# Side-chain swaps in a nanobody against a Clostridium LuxR-family regulator

The starting design is a 113-residue nanobody (VHH) modelled against a LuxR-family bacterial regulatory protein from Clostridium, possibly a single domain of it.

Target: MKENKELFWDATIEDVKRGFTEDEDSYKCIICEEDFTKGRIYEIDNMLFDAKKATEIHIGKKHGSTLEYLLNMNTSFTGLTEVQRELLLLISSGLSDKDIAKKLGVANSTIRNHRYKLREKEKQARMFLAIMELLSNGTNK

Starting binder: EVQLVESGGGVVQPGGSLRLSCVASRIDYVLPLVAWYRQTPGNQRDWLATIFGSGLTIYADSVKGRFTVSRDNAKNTVYLQMNSLRPEDTALYYCRDVLGDYWGQGTLVTVSS

A model of the two together, with the target as the first chain:
Amino acid sequence: MKENKELFWDATIEDVKRGFTEDEDSYKCIICEEDFTKGRIYEIDNMLFDAKKATEIHIGKKHGSTLEYLLNMNTSFTGLTEVQRELLLLISSGLSDKDIAKKLGVANSTIRNHRYKLREKEKQARMFLAIMELLSNGTNK
Amino acid sequence: EVQLVESGGGVVQPGGSLRLSCVASRIDYVLPLVAWYRQTPGNQRDWLATIFGSGLTIYADSVKGRFTVSRDNAKNTVYLQMNSLRPEDTALYYCRDVLGDYWGQGTLVTVSS
């Protein structure tokens, strides 16, 4: 499946999380670019849905989850190491740290250290976003 | 809001098989990431298996080779096929929507001779 890099670069964090963007007339799946026209009624599994709900159902049925999609993206886009990607996948599966450590053949402290590093990455990302938002608030077009 | 519903539990002889089902209470809620757990009285819930939206599966060592998790996206249903059942598999079995943190009420499986 070919990634749509333009749509991802222009999307807000909320659009990336939910898996679709919205404009005046439509919703668009960020993964495959399928359009859902506002005001149109969609029939899915013999039930009728508005465009927004149809978009949500499409993403779940066609693509699984956006979390899974993001974790499988090229790591150059996410900034994750392969180890971090594997760990996040296992965490998302509902395993405890004890079970993750057992499955990977590592000490519990190793898992705790990786979680610490992931938390630090998240904090740094938030600070960077805040900086960039403050800089962009000073530009009007 | 969203509730998960397990079904398919029952009484079975050692060596027997059962197939459990997990569905969401709302037809418009697509199950994204489902894990199966079981619980015996006085103990915490034990993780058994997880299936991702893509169909990728992972299993606890205790059930690998005997249990298979699968999904039917057309029916919006997740299944747990349990084979070669043993008395120690007797438990209340739960499905969980991991991302939304929704749980079912559980379905009882009893394995006895």

All structures and effects on binding here come from computation, not experiment. Numbering runs sequentially along each chain rather than following an antibody scheme.

The binder's CDR1 lies along target M47, F49, K53, I57 and G60 and reaches S92. CDR2 meets target E68, L89 and S93, while CDR3 touches L67 and S93. From the framework, Y37 hydrogen-bonds to the backbone of target G94, and W47 rests against target L95.

## Round 1: D28Y

In the D28Y variant, predicted recognition of the target is poorer. Binder D28 in CDR1 lies against target F49 and forms a salt bridge with K53. Tyrosine cannot supply that charge, a plausible cost, though the variant has no reliable pose to inspect.

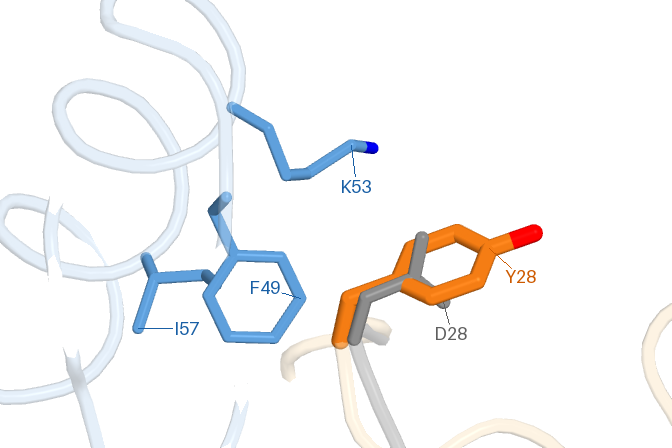
D28Y laid onto the earlier design's pose near target F49, K53 and I57, with the old side chain gray, the new one orange and target residues blue. The close-ups each come from a single predicted structure, whose polar contacts are dashed; the description keeps to bonds found in a majority of the models.

## Round 2: P32I

P32I is a predicted loss for binding. Binder P32 only grazes target S65, and the variant cannot be placed with confidence. Proline may matter more for shaping CDR1 than for contact.

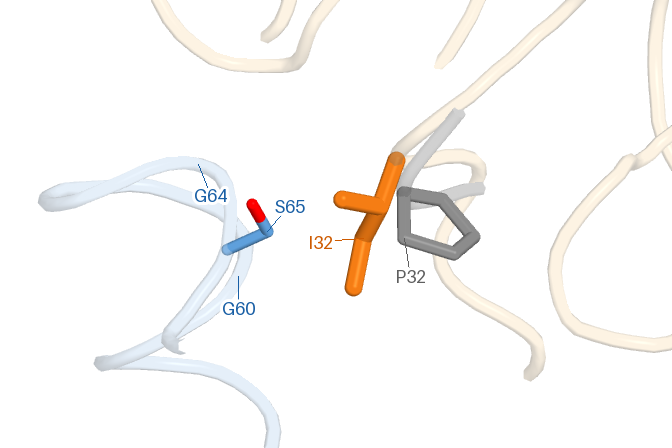
P32I near target G60, G64 and S65.

## Round 3: L33I

With L33I, the binder's predicted affinity rises, and this becomes the best design so far. Binder L33 in CDR1 rests against target S92, whereas I33 just brushes S65, E68 and S92. These light contacts do not explain the gain.

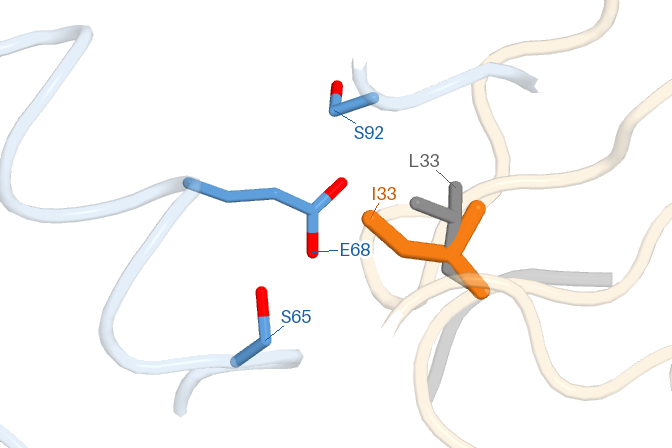
L33I beside target S65, E68 and S92.

## Round 4: G53Y

In the G53Y variant, modelled recognition is far poorer. Binder G53 in CDR2 hydrogen-bonds to target E68 through its backbone. No trustworthy pose emerges with tyrosine, whose ring may not fit so close to the target.

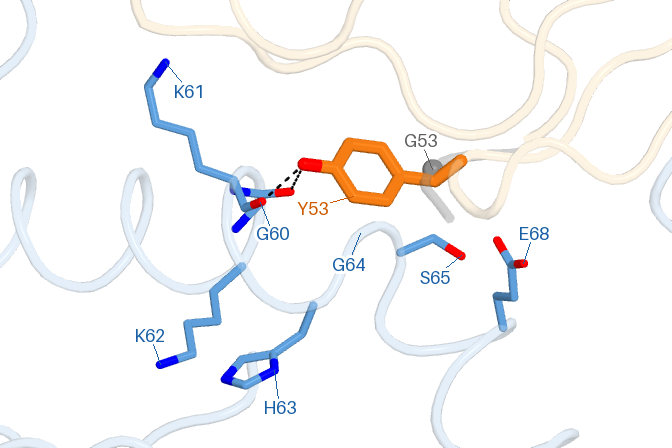
G53Y beside target residues G60 through S65 and E68.

## Round 5: F52V

F52V is a large computed loss for binding. Binder F52 in CDR2 spans target E68, L89 and S93. The variant's placement is uncertain, but valine is probably too short to bridge this patch.

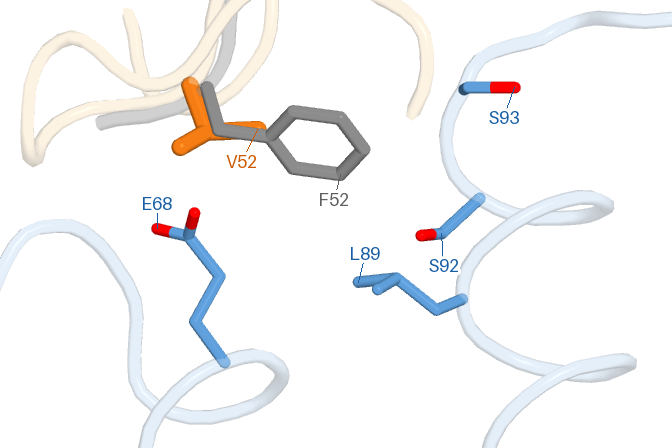
F52V laid onto the earlier design's pose near target E68, L89, S92 and S93.

## Round 6: S54T+V98T

With S54T+V98T, predicted affinity rises sharply, and both swaps are carried forward. In CDR2, binder T54 keeps the serine's hydrogen bond to target E68 and adds packing and a backbone hydrogen bond there. Binder I33 also settles against E68.

In CDR3, T98 lies against target S93 and G94 as valine does, but its hydroxyl also bonds to the backbone of S92. This round alone cannot divide the credit.

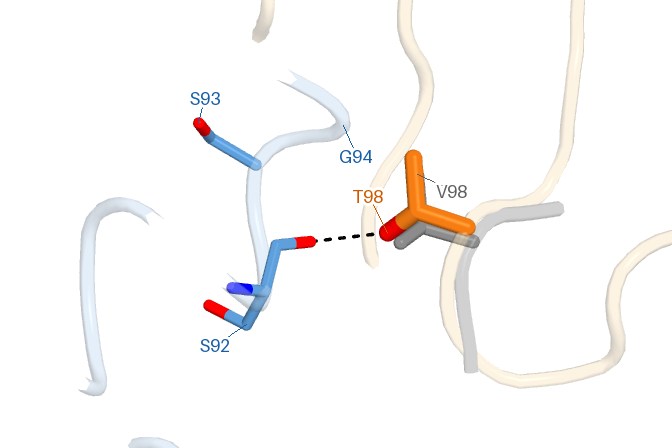
V98T beside target S92, S93 and G94.

## Round 7: A35Y+T54H

In the A35Y+T54H variant, predicted recognition is much weaker. Binder A35 in CDR1 skims target S93, and T54 is hydrogen-bonded to E68. Either bulky replacement could crowd the interface, but the model finds no dependable pose and neither can be singled out.

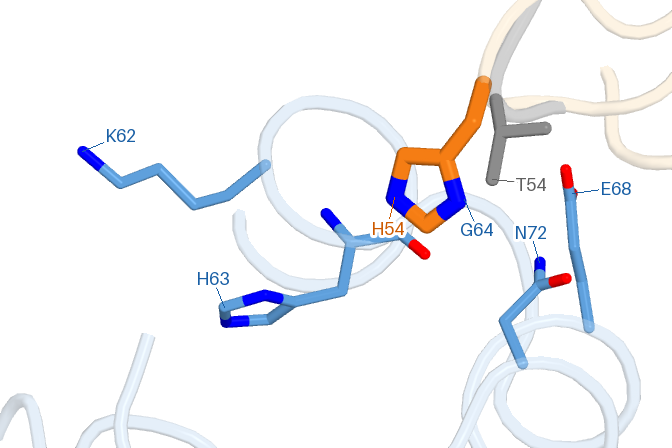
T54H near target K62, H63, G64, E68 and N72.

## Round 8: T54S

T54S is essentially binding-neutral in the model, and T54 stays. Serine gives up the packing against target E68 but keeps the side-chain and backbone hydrogen bonds. Threonine's methyl group thus seems dispensable, which points to V98T as the main source of the round 6 gain.

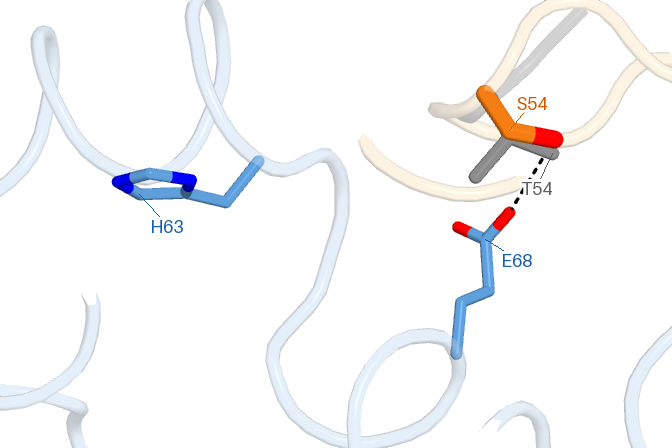
T54S beside target H63 and E68.

## Round 9: R26Y

With R26Y, expected affinity stays about where it was, so R26 remains. This CDR1 arginine sits near the like-charged target K53. Tyrosine removes that pairing but finds no lasting contact, while binder V30 picks up target K61. The repulsion appears to cost little.

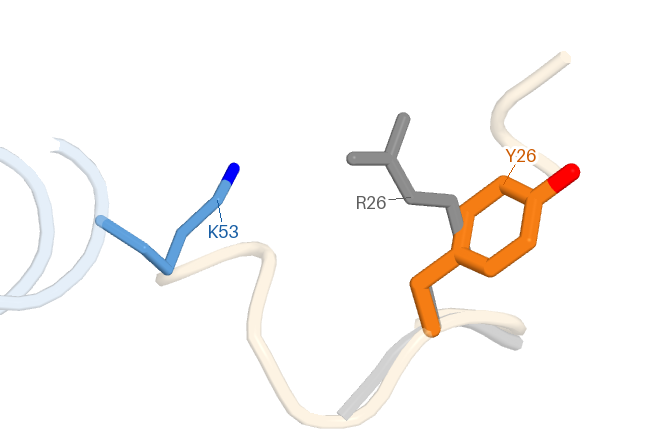
R26Y near target K53.

## Round 10: I58E

In the I58E variant, computed recognition is far poorer. Binder I58 in CDR2 lightly touches target L90, S93 and L95, while glutamate forms a salt bridge with K103. The new ion pair may not repay the cost of putting a charge beside the target's leucines.

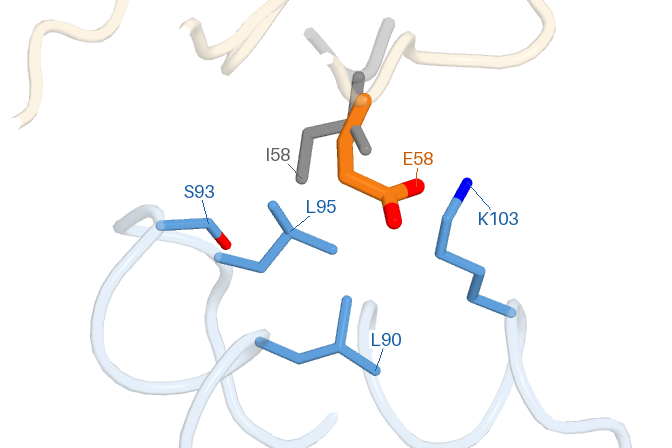
I58E among target L90, S93, L95 and K103.

## Round 11: T50N

T50N is a large predicted loss for binding. Binder T50 in CDR2 sits against target S93 and hydrogen-bonds to its backbone. Asparagine keeps the contact but loses the bond, and binder I33 shifts from target E68 to S92. The position of threonine's hydroxyl likely matters more than polarity alone.

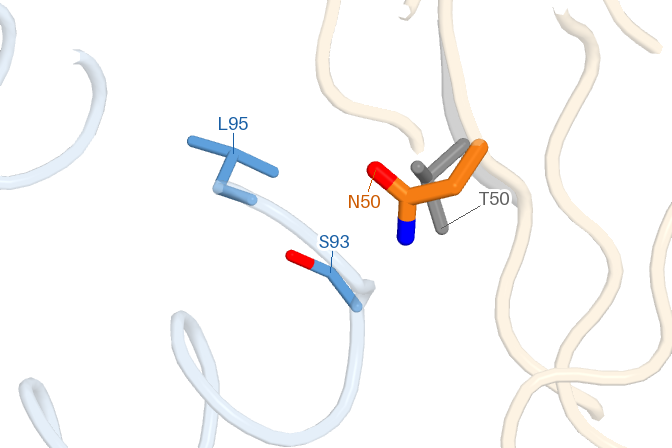
T50N beside target S93 and L95.

## Round 12: I27F

With I27F, modelled affinity is about unchanged, and I27 is kept. This CDR1 isoleucine leans on target M47, and phenylalanine reaches F49 as well. The extra hydrophobic contact brings no evident benefit.

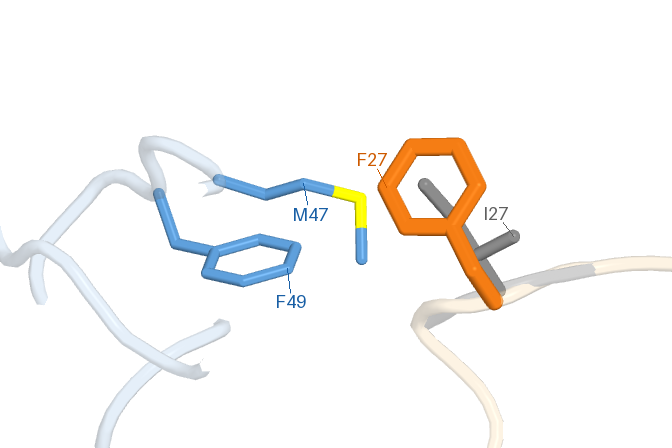
I27F beside target M47 and F49.

## Round 13: I33E

In the I33E variant, predicted recognition drops steeply. Binder I33 rests against target E68, so glutamate replaces a nonpolar contact with a probable repulsion between negative charges. Binder L99 also loses touch with target L67.

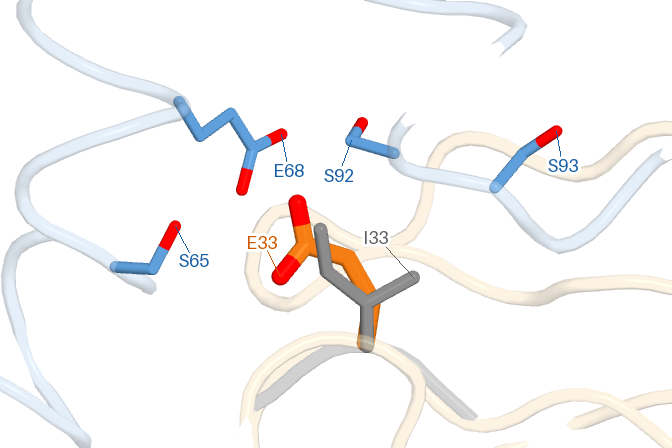
I33E near target S65, E68, S92 and S93.

## Round 14: F52L+G53A

F52L+G53A is a computed loss for binding. Binder L52 keeps the phenylalanine's contact with target E68, but not those with L89 and S93. A53 retains the backbone bond to E68 and presses against target G64, while framework N73 loses its backbone bond to target K61. Either swap could be responsible.

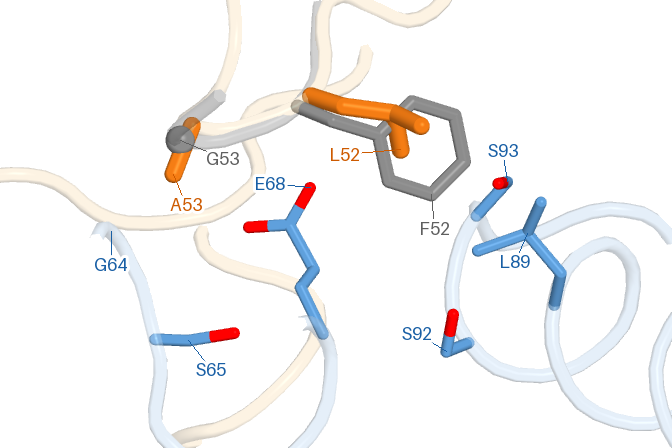
F52L+G53A near target G64, S65, E68, L89, S92 and S93.

## Round 15: R96I+T98A

With R96I+T98A, predicted affinity falls sharply. In CDR3, binder R96 only grazes target G94, and isoleucine holds no contact. A98 still touches target S93 but loses G94 and the hydrogen bond to the S92 backbone, while binder I33 gains contact with S92. The missing hydroxyl is a plausible cause, though R96I may contribute.

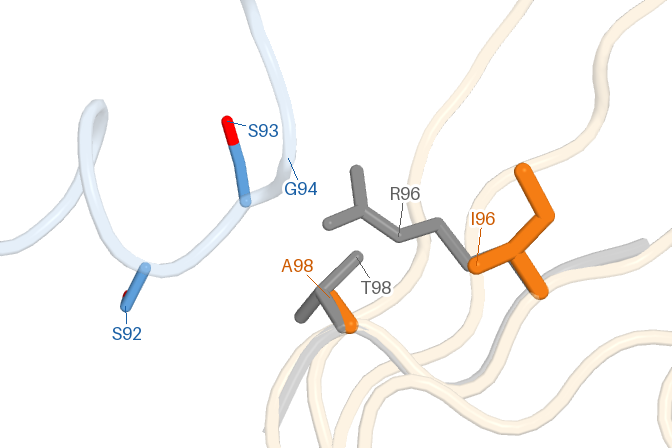
R96I+T98A near target S92, S93 and G94.

## Round 16: G53M

In the G53M variant, expected recognition is poorer. Methionine keeps the backbone bond to target E68 and adds contacts with G60 and G64. Taken with the tyrosine and alanine variants, this suggests that binder position 53 has little room for a side chain or needs glycine's backbone freedom.

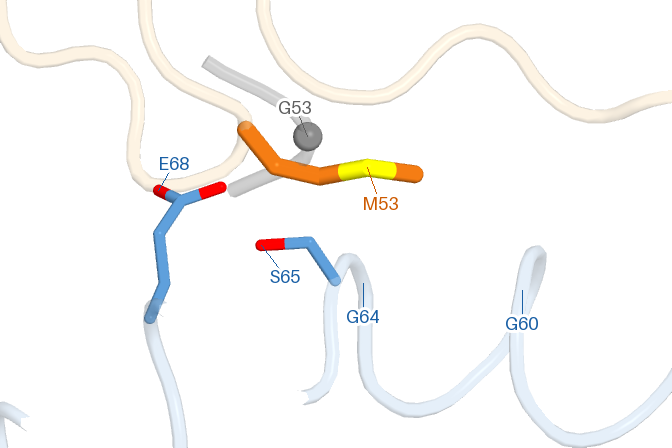
G53M near target G60, G64, S65 and E68.

## Round 17: F52L

F52L is a predicted gain for binding and becomes the best design so far. Binder L52 holds target E68 and L89 while letting go of S93. Elsewhere, binder I33 gains target S92 and W47 gains D99, while binder L99 loses L67.

Leucine may offer the reach that valine lacks while seating more easily than a ring. The result also implicates G53A in the round 14 loss.

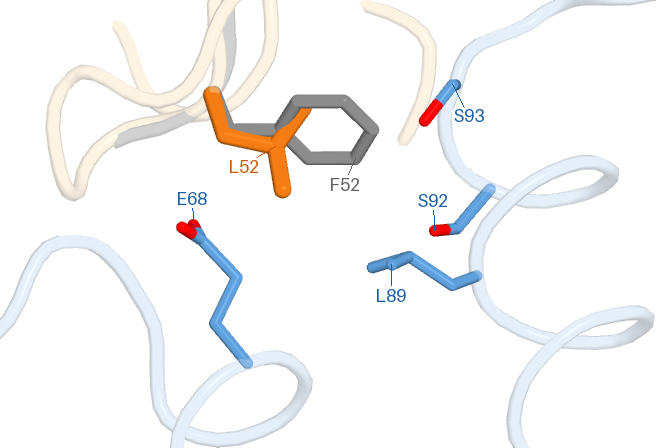
F52L beside target E68, L89, S92 and S93.

## Round 18: V30A+L52Y

With V30A+L52Y, computed affinity falls a long way. Binder V30 in CDR1 covers target I57, G60 and K61, whereas alanine only brushes G60. Y52 keeps target E68 and L89, adds S93 and hydrogen-bonds to the L89 backbone.

However, binder W47 loses target D99, and binder Y59 loses its backbone bond to K103. Lost CDR1 packing, a shift forced by the ring, or both could be at fault.

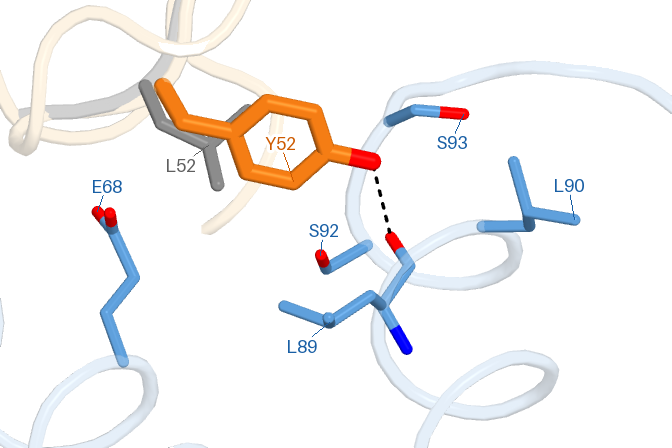
L52Y among target E68, L89, L90, S92 and S93.

## The final design

The best design overall comes from round 17 and carries L33I+F52L+S54T+V98T. It is predicted to bind far better than the start, with a confidently modelled interface.

Final binder: EVQLVESGGGVVQPGGSLRLSCVASRIDYVLPIVAWYRQTPGNQRDWLATILGTGLTIYADSVKGRFTVSRDNAKNTVYLQMNSLRPEDTALYYCRDTLGDYWGQGTLVTVSS

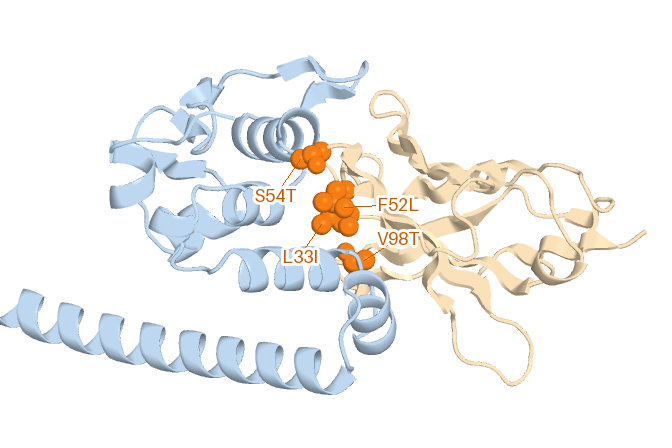
The whole final complex, with the target pale blue, the binder pale orange and side chains that differ from the start as orange spheres.

## What this target wants

Around target S92 to G94, the predictions favor small side chains that hydrogen-bond to the backbone. Threonine at binder positions 50 and 98 does this, alongside framework Y37.

Around target E68 and L89, they favor isoleucine at binder 33, leucine at 52, glycine at 53 and serine or threonine at 54. At 52, phenylalanine is workable, but valine appears too short.

In CDR1, they favor keeping P32 and the acidic D28 opposite target K53. V30 is also worth keeping against the helix bearing target I57, although its swap comes only in a pair. Binder positions 26 and 27 tolerate the aromatic replacements tried.

The predictions argue against glutamate at binder 33 or 58, asparagine at 50, side chains at 53 and added bulk at 35 and 54 together. An extra contact or salt bridge does not by itself improve predicted binding to this target.